# Mutations in a helical minibinder against a bacterial response regulator domain

The target was a response regulatory domain-containing protein from the candidate phyla of Bacteria. Its site combined a largely nonpolar patch, formed by a helix and a neighboring loop, with a charged region of aspartates and lysines.

Target sequence: MSLPGGKQKVLVVDDAGEVVVLCVNMLQSLGYAVKGANRGDGAVDLVRKEPFDLVIVDYKMPEMNGFQVFEQARAIRPDMAFMLLTGHGSSDVVEDATEMGFNAILLKPFTREQLRTAVGQALQGRT

Starting minibinder, 65 residues: SLQDIKLDILNMIFLLAIDAPKDIAFFMLENPPPKYTKEQIKEMYKEAKKKVFKIYQEIKKEIEQ

A model of the two together, with the target as the first chain:
Amino acid sequence: MSLPGGKQKVLVVDDAGEVVVLCVNMLQSLGYAVKGANRGDGAVDLVRKEPFDLVIVDYKMPEMNGFQVFEQARAIRPDMAFMLLTGHGSSDVVEDATEMGFNAILLKPFTREQLRTAVGQALQGRT
Amino acid sequence: SLQDIKLDILNMIFLLAIDAPKDIAFFMLENPPPKYTKEQIKEMYKEAKKKVFKIYQEIKKEIEQ
Repeated sequence: MSLPGGKQKVLVVDDAGEVVVLCVNMLQSLGYAVKGANRGDGAVDLVRKEPFDLVIVDYKMPEMNGFQVFEQARAIRPDMAFMLLTGHGSSDVVEDATEMGFNAILLKPFTREQLRTAVGQALQGRT
Repeated sequence: SLQDIKLDILNMIFLLAIDAPKDIAFFMLENPPPKYTKEQIKEMYKEAKKKVFKIYQEIKKEIEQ
């Protein structure tokens, strides 16, 4: 559930800090409140500290991958939407993410409009 | 707008440049070349990404002017 009277809040997780900065800037331009993390464990720590409406997470990260972040973050706050962001769009990864309950999947590279659409889809799919 | 198109293209090129070599980079971390450590490979990869990002920021600034 969104915060009353405020912007929807998004957490972006990618081990490349440069990609995090890019995504934060795009999402802020789309009207979201955004925080970034460049490690999976740091992302999980942020979820413990505060609620998010959407977690966008890269699949391939060292030490803690996007599926592990999903599992741990959902265990802490089960009412968040999740979107997988990946340059590794093999059918196995897409099928696994869908089965796990990711609300949307976005492949790199993407346009600003593709990001807008995927985020809207993920937020609408939240129960 | 022409600016929006240029920014979309730049952002897509940047995302490919950062993400496409990940499989090779992870393979090299698991199987480092004989004269290099895992930490040296990790640092080389990190430094390369920083240089690409600096170029991206310079081009972005030119487009936005």

The binder's first helix supplied most of the interface, while its second helix touched the target at Glu18, Val21 and Leu22. All structures and outcomes were computed rather than measured, so every effect on binding is a prediction. Each mutant was made from, and compared with, the best design up to that point, called the working design.

1. E64L replaced a glutamate near the end of the binder's second helix that had no steady target contact. The predicted result was a gain, and the mutation was carried forward. Leu64 also stayed clear of the target, so the contacts did not explain the improvement.

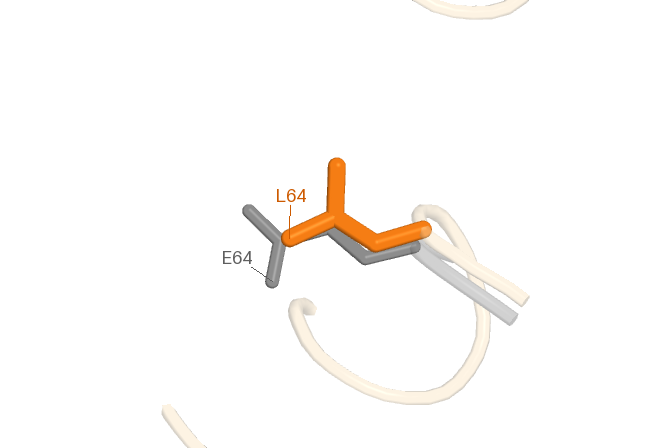
E64L, with the old side chain gray and the new one orange; target residues, blue in the close-ups, are too distant to appear here. Each close-up shows one of several predicted models, with close polar atoms joined by dashes; the description keeps to bonds found in a majority of the models.

2. K42Y changed a second-helix lysine that made no lasting contact with the target. With this mutation, predicted affinity slipped, and the working design was retained. Tyr42 found no partner, and binder Leu15 lost its packing against target Leu22, although the link between the two sites was unclear.

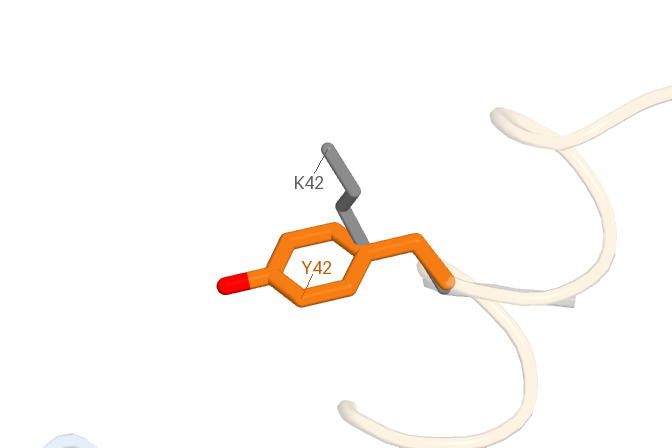
K42Y, with no target residue near enough to be drawn.

3. K22N replaced a first-helix lysine that formed salt bridges with target Asp14, Asp15 and Asp58, lay against target Lys60 and hydrogen-bonded to its backbone. The mutant was predicted to fall far short of the working design and was discarded. It could not be placed reliably on the target. Short, neutral asparagine probably could neither reach the aspartate cluster nor offset its charge.

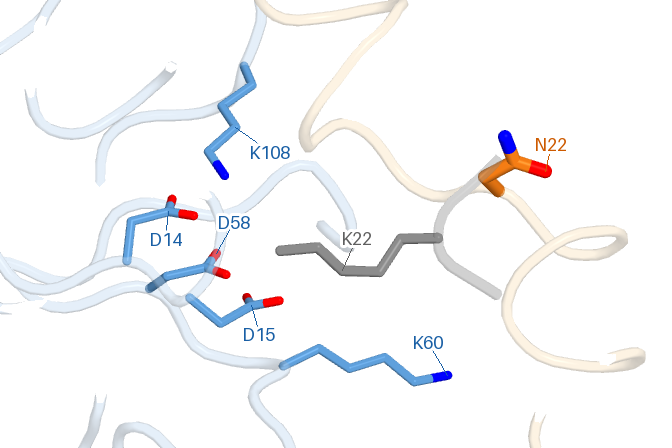
K22N laid onto the earlier design's pose, with target Asp14, Asp15, Asp58, Lys60 and Lys108.

4. M12Q and M44I were made together. Binder Met12, in the first helix, had rested on the target loop of Pro109, Phe110 and Thr111, whereas Met44, in the second, lay outside the interface. Computed affinity declined sharply, and the pair was dropped. Gln12 touched the same loop residues and Ile44 touched none, so the contacts neither explained the loss nor assigned it to one mutation.

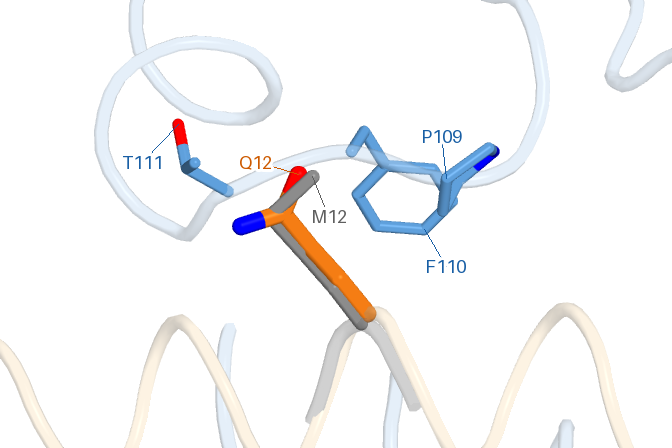
M12Q beside target Pro109, Phe110 and Thr111.

5. M12Q, F14L and M44F altered the same methionines along with binder Phe14, which had packed against target Glu18 and Leu22. The predicted effect on binding was negative, and the mutant was set aside. Gln12 held target Pro109 and Phe110 but not Thr111, Leu14 only grazed the phenylalanine's former partners, and Phe44 made no steady contact. Elsewhere, binder Lys42 and Tyr45 gained polar interactions while contacts with target Val21, Met26 and His88 disappeared, leaving no single evident cause.

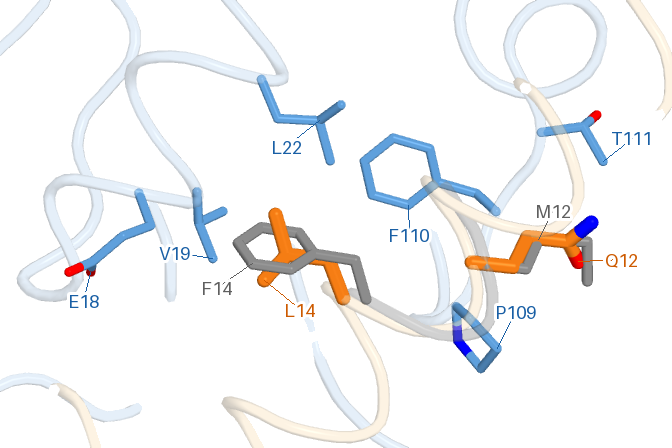
M12Q and F14L with target Glu18, Val19, Leu22 and Pro109 to Thr111.

6. L15I and F26Q both changed the first helix. Binder Leu15 had sat among target Val19, Leu22, Pro109 and Phe110, and binder Phe26 had covered the target loop of Lys60, Met61 and Pro62. The prediction was a loss, and neither was kept. Ile15 exchanged target Val19 for Lys108, Gln26 disengaged, and binder Lys22 lost its backbone hydrogen bond. Either the altered branching at position 15 or the missing ring at position 26 could have loosened the fit.

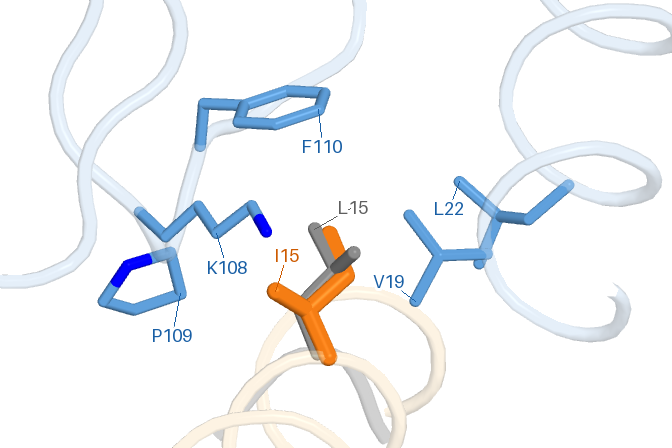
L15I among target Val19, Leu22, Lys108, Pro109 and Phe110.

7. I5E put a negative charge early in the first helix, where isoleucine had made no steady target contact. Where this change was made, modelled affinity fell, so it was not adopted. Glu5 was likewise outside the interface, and the contacts offered no explanation.

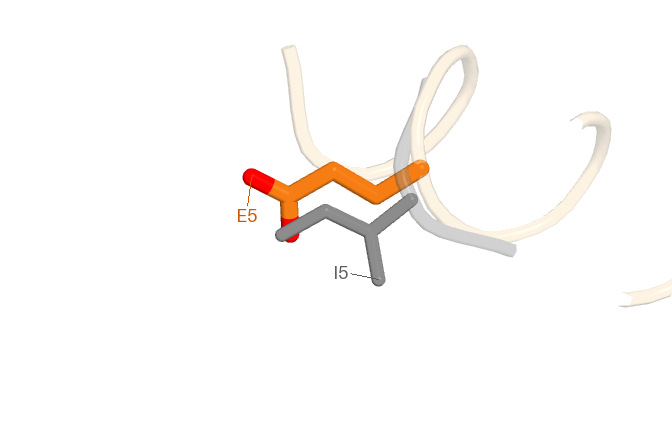
I5E, with no target residue within drawing distance.

8. N11S, F14A and K22H replaced binder Asn11, which had touched target Leu22 and Met26; Phe14, which had touched target Glu18 and Leu22; and Lys22, the partner of the target's aspartates. This binder was predicted to underperform the working design by a wide margin and was discarded. No dependable binding arrangement emerged. Histidine is shorter than lysine and mostly uncharged, so the problem inferred for mutant 3 may have recurred, though the other mutations also removed packing surface.

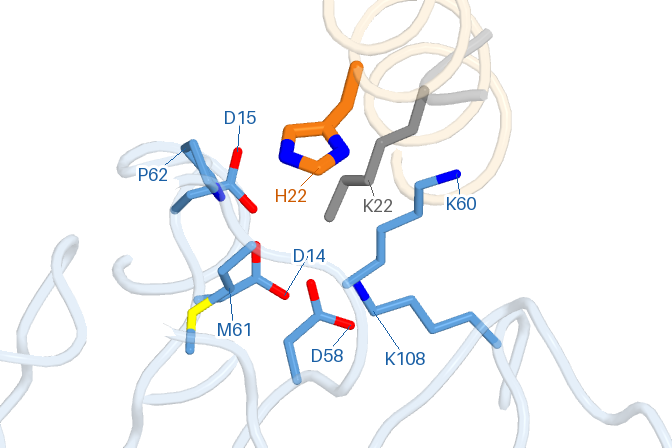
K22H laid onto the earlier design's pose, near target Asp14, Asp15, Asp58, Lys60 and Lys108.

9. M12V, F14K and F26Y changed binder residues that had packed, respectively, on the target's Pro109 loop, its helix at Glu18 and Leu22, and its Lys60 loop. For this variant, predicted affinity declined steeply, and the working design stood. The binder's position was too uncertain to assign contacts. A shorter branched side chain, a new charge and an added hydroxyl could each have disturbed nonpolar packing.

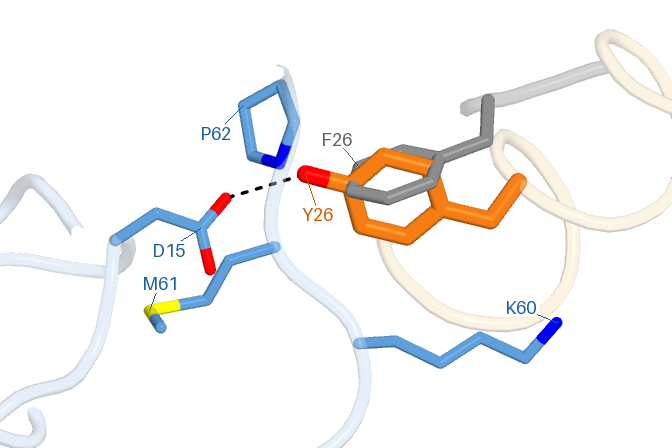
F26Y with target Asp15, Lys60, Met61 and Pro62.

10. N11D, L15P and K49A replaced binder Asn11 and Leu15, both on the target's nonpolar patch, and second-helix Lys49, which had only brushed target Glu18. The computed effect was strongly negative, and none was retained. The complex had no well-defined geometry. Proline lacks the backbone amide hydrogen that a helix uses and may have distorted the main binding helix, but its effect was not isolated.

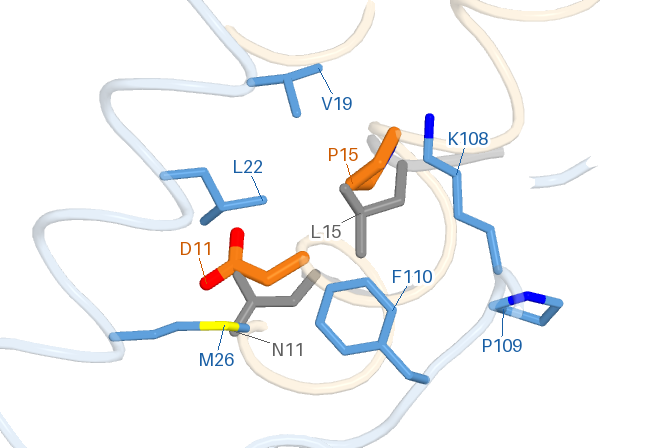
L15P and N11D with target Val19, Leu22, Met26 and Lys108 to Phe110.

11. M12I alone replaced the binder methionine lying along target Pro109, Phe110 and Thr111. The verdict was a large predicted loss, and the mutation was rejected. Ile12 reached only Pro109, and binder Phe26 lost contact with target Pro62. Hydrophobicity was evidently not enough: isoleucine branches next to the backbone and probably lacked the reach and flexibility to follow the loop.

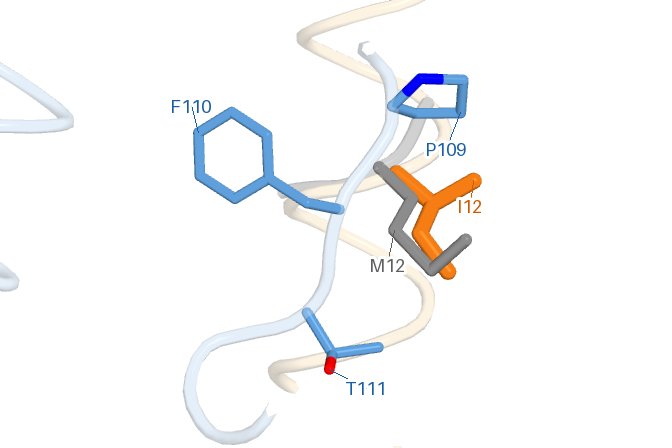
M12I beside target Pro109, Phe110 and Thr111.

12. F26L removed the binder ring that had spanned target Lys60, Met61 and Pro62. With leucine there, expected affinity dropped sharply, and phenylalanine was kept. Leu26 touched only Lys60. Binder Leu15 and Phe53 also lost packing on target Leu22 and Val21, respectively, despite new contacts from binder Phe14 and Tyr45. The loop appeared to need a broad, flat surface that leucine could not supply.

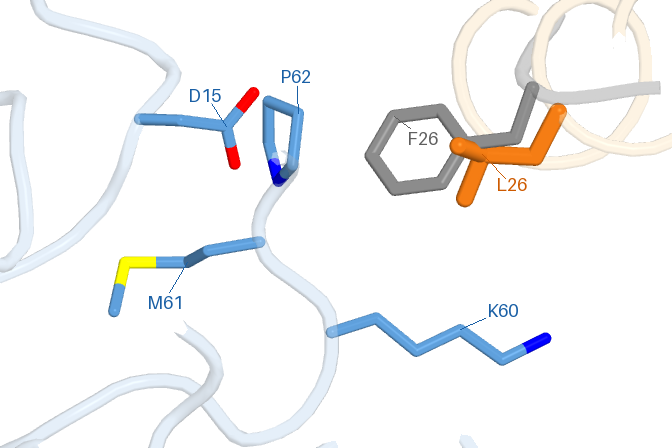
F26L with target Asp15, Lys60, Met61 and Pro62.

13. F26R replaced the same ring on the target's Lys60 loop, and K46L changed a second-helix lysine outside the interface. The resulting binder was predicted to bind far more weakly than the working design and was dropped. Arg26 formed a salt bridge with target Asp15 but no longer covered the loop, and Leu46 made no steady contact. Binder Lys49 paired with target Glu18, while binder Met12 lost target Phe110. The added charge pairs apparently did not make up for the lost packing.

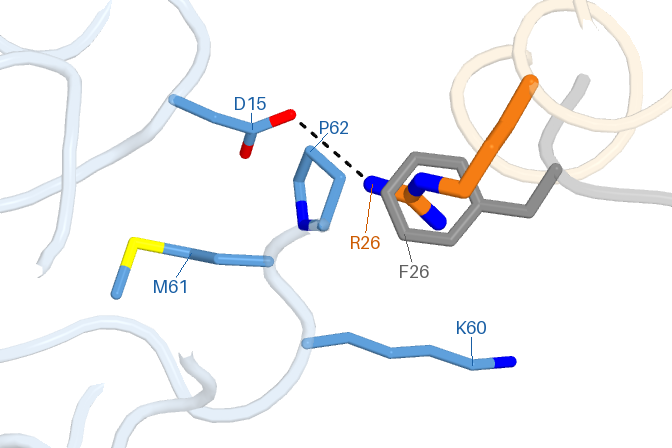
F26R with target Asp15, Lys60, Met61 and Pro62.

14. F53H and Y56F altered second-helix rings: Phe53 had leaned on target Glu18 and Val21, and Tyr56 on target Leu22. For this variant, modelled affinity declined, and neither mutation was kept. His53 retained only Glu18, Phe56 had no steady contact, and binder Phe14 and Ile18 lost target Leu22 and Val19, respectively. Looser packing along the target helix was a plausible cause, perhaps partly because polar histidine suited its valine poorly.

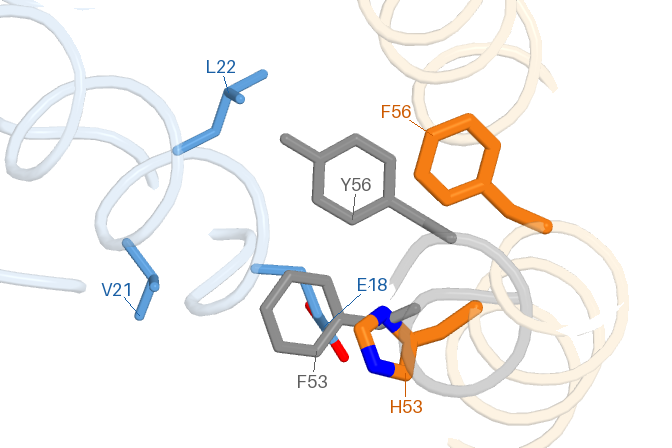
F53H and Y56F facing target Glu18, Val21 and Leu22.

15. M12Q, F14L and K49R changed binder Met12 on the target's Pro109 loop, Phe14 on target Glu18 and Leu22, and Lys49 at the fringe of target Glu18. The predicted effect on binding was positive, and all three entered the working design. Gln12 packed against target Pro109 and Phe110, and Leu14 against target Leu22, which binder Tyr56 no longer touched. Arg49 lay against target Ala16 and Glu18 and formed a salt bridge with the latter. Arginine's reach and broad charged group may have made the difference from mutant 5, but that mutant also carried M44F, so K49R was not isolated.

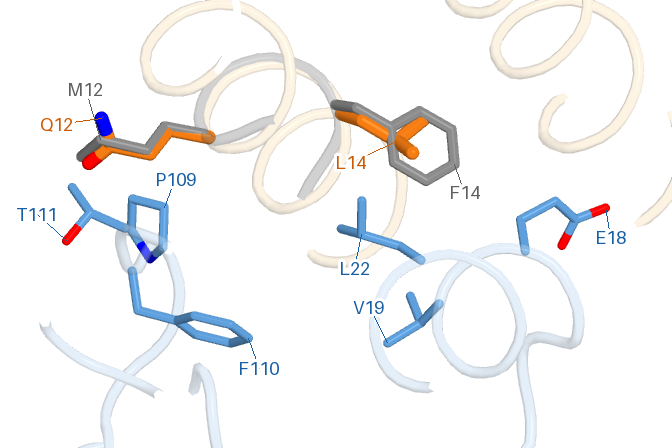
M12Q and F14L with target Glu18, Val19, Leu22 and Pro109 to Thr111.

16. N11F, L15V and I18V reshaped the binder face over the nonpolar patch. Asn11 had touched target Leu22 and Met26, Leu15 had bridged the target's helix and Pro109 loop, and Ile18 had touched target Val19. The computed outcome was a large loss, and the mutant was discarded. Phe11 added target Phe110 and Val18 kept its partner, but Val15 touched only target Lys108. Binder Gln12 also shifted from target Pro109 to Thr111. As with isoleucine in mutant 6, a side chain branched next to the backbone may have filled the leucine's place poorly.

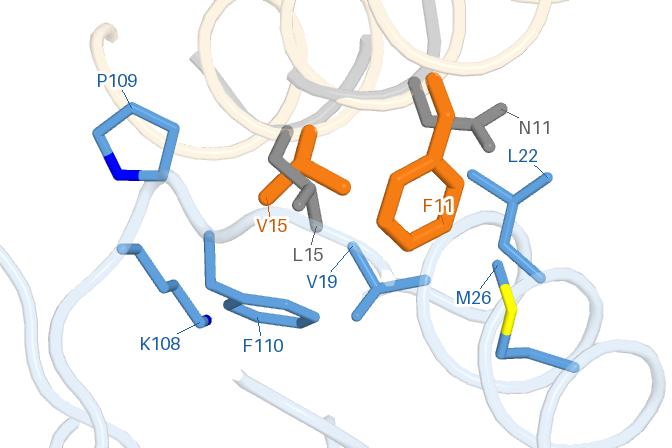
L15V and N11F with target Val19, Leu22, Met26 and Lys108 to Phe110.

17. P21I and K42Y replaced a first-helix proline and a second-helix lysine, neither in steady contact with the target. Where both were made, predicted affinity climbed greatly, and both were carried forward. Ile21 stayed outside the interface, and Tyr42 only skimmed target Asp15 and Pro62. Binder Gln12 gained target Thr111, binder Tyr45 hydrogen-bonded to target Asp15, and binder Asp19 no longer sat near the like charge of target Asp58 or packed against target Lys108. Because K42Y alone had been unfavorable in mutant 2, removing the proline may have helped by regularizing the helix beside binder Lys22. The background had changed, however, and P21I was never tested alone.

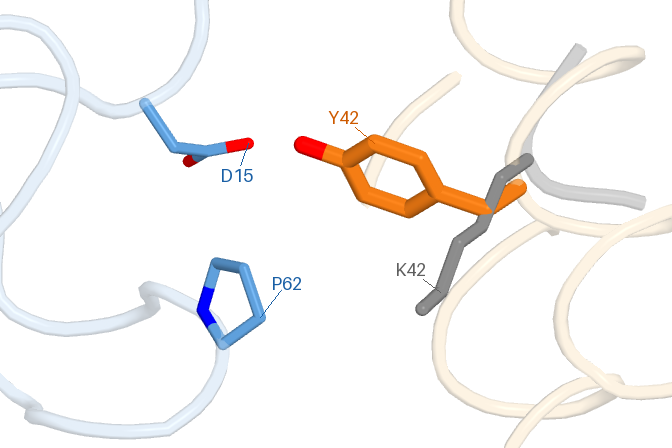
K42Y near target Asp15 and Pro62.

18. Q12K, L16P and K50R changed binder Gln12, which had lain along target Pro109 to Thr111; Leu16, which had touched target Pro109; and second-helix Lys50, which had scarcely reached target Glu18. This binder was predicted to underperform the working design and was not kept. Lys12 and Pro16 touched only Pro109, Arg50 remained marginal, and binder Asn11 lost target Met26. A charge beside the nonpolar loop or a proline within the helix could have been responsible.

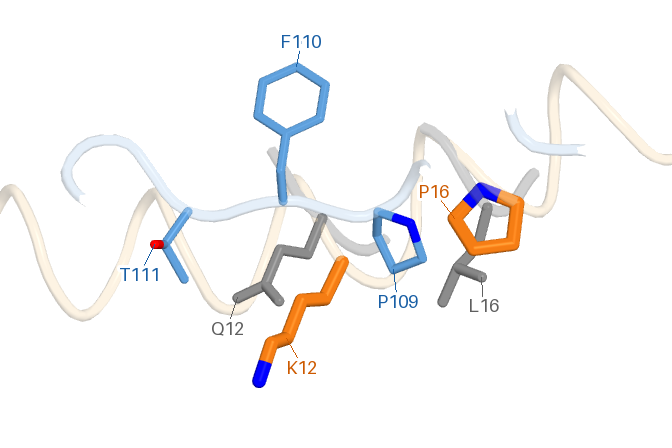
Q12K and L16P beside target Pro109, Phe110 and Thr111.

The best design overall was mutant 17, which carried M12Q, F14L, P21I, K42Y, K49R and E64L and was predicted to bind far better than the starting design.

Final sequence: SLQDIKLDILNQILLLAIDAIKDIAFFMLENPPPKYTKEQIYEMYKEARKKVFKIYQEIKKEILQ

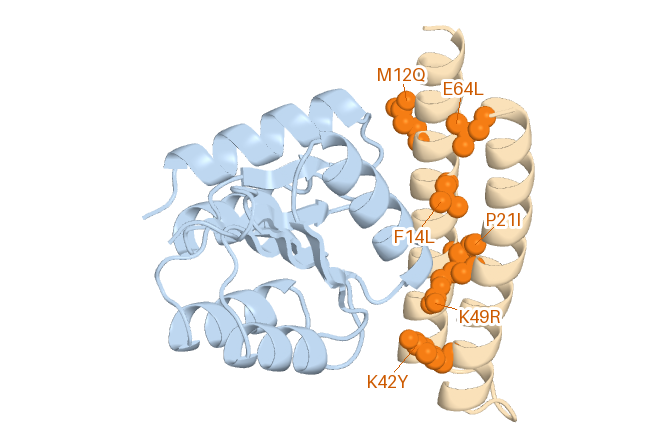
The final complex, with the target pale blue, the binder pale orange and side chains that differ from the start as orange spheres.

At the charged end of the site, the predictions favored a long, positive side chain at binder position 22, where lysine engaged target Asp14, Asp15 and Asp58, and a phenylalanine ring at position 26 to cover target Lys60 to Pro62. On the nonpolar patch, they favored leucine at position 15 and an unbranched, neutral side chain at position 12, either methionine or, in one combination, glutamine. Binder Asp8, Asn11, Leu16, Ile18 and Asp23 completed the first helix's interface. On the second helix, the favored design used Arg49 to pair with target Glu18, Phe53 to pack against target Glu18 and Val21, and Tyr45 to hydrogen-bond to target Asp15.

The predictions most directly disfavored a short, neutral residue at binder position 22, a smaller nonaromatic one at 26 and isoleucine at 12. Combined mutations also argued, less firmly, against isoleucine or valine at 15, proline within the first helix, and trading established packing for new salt bridges.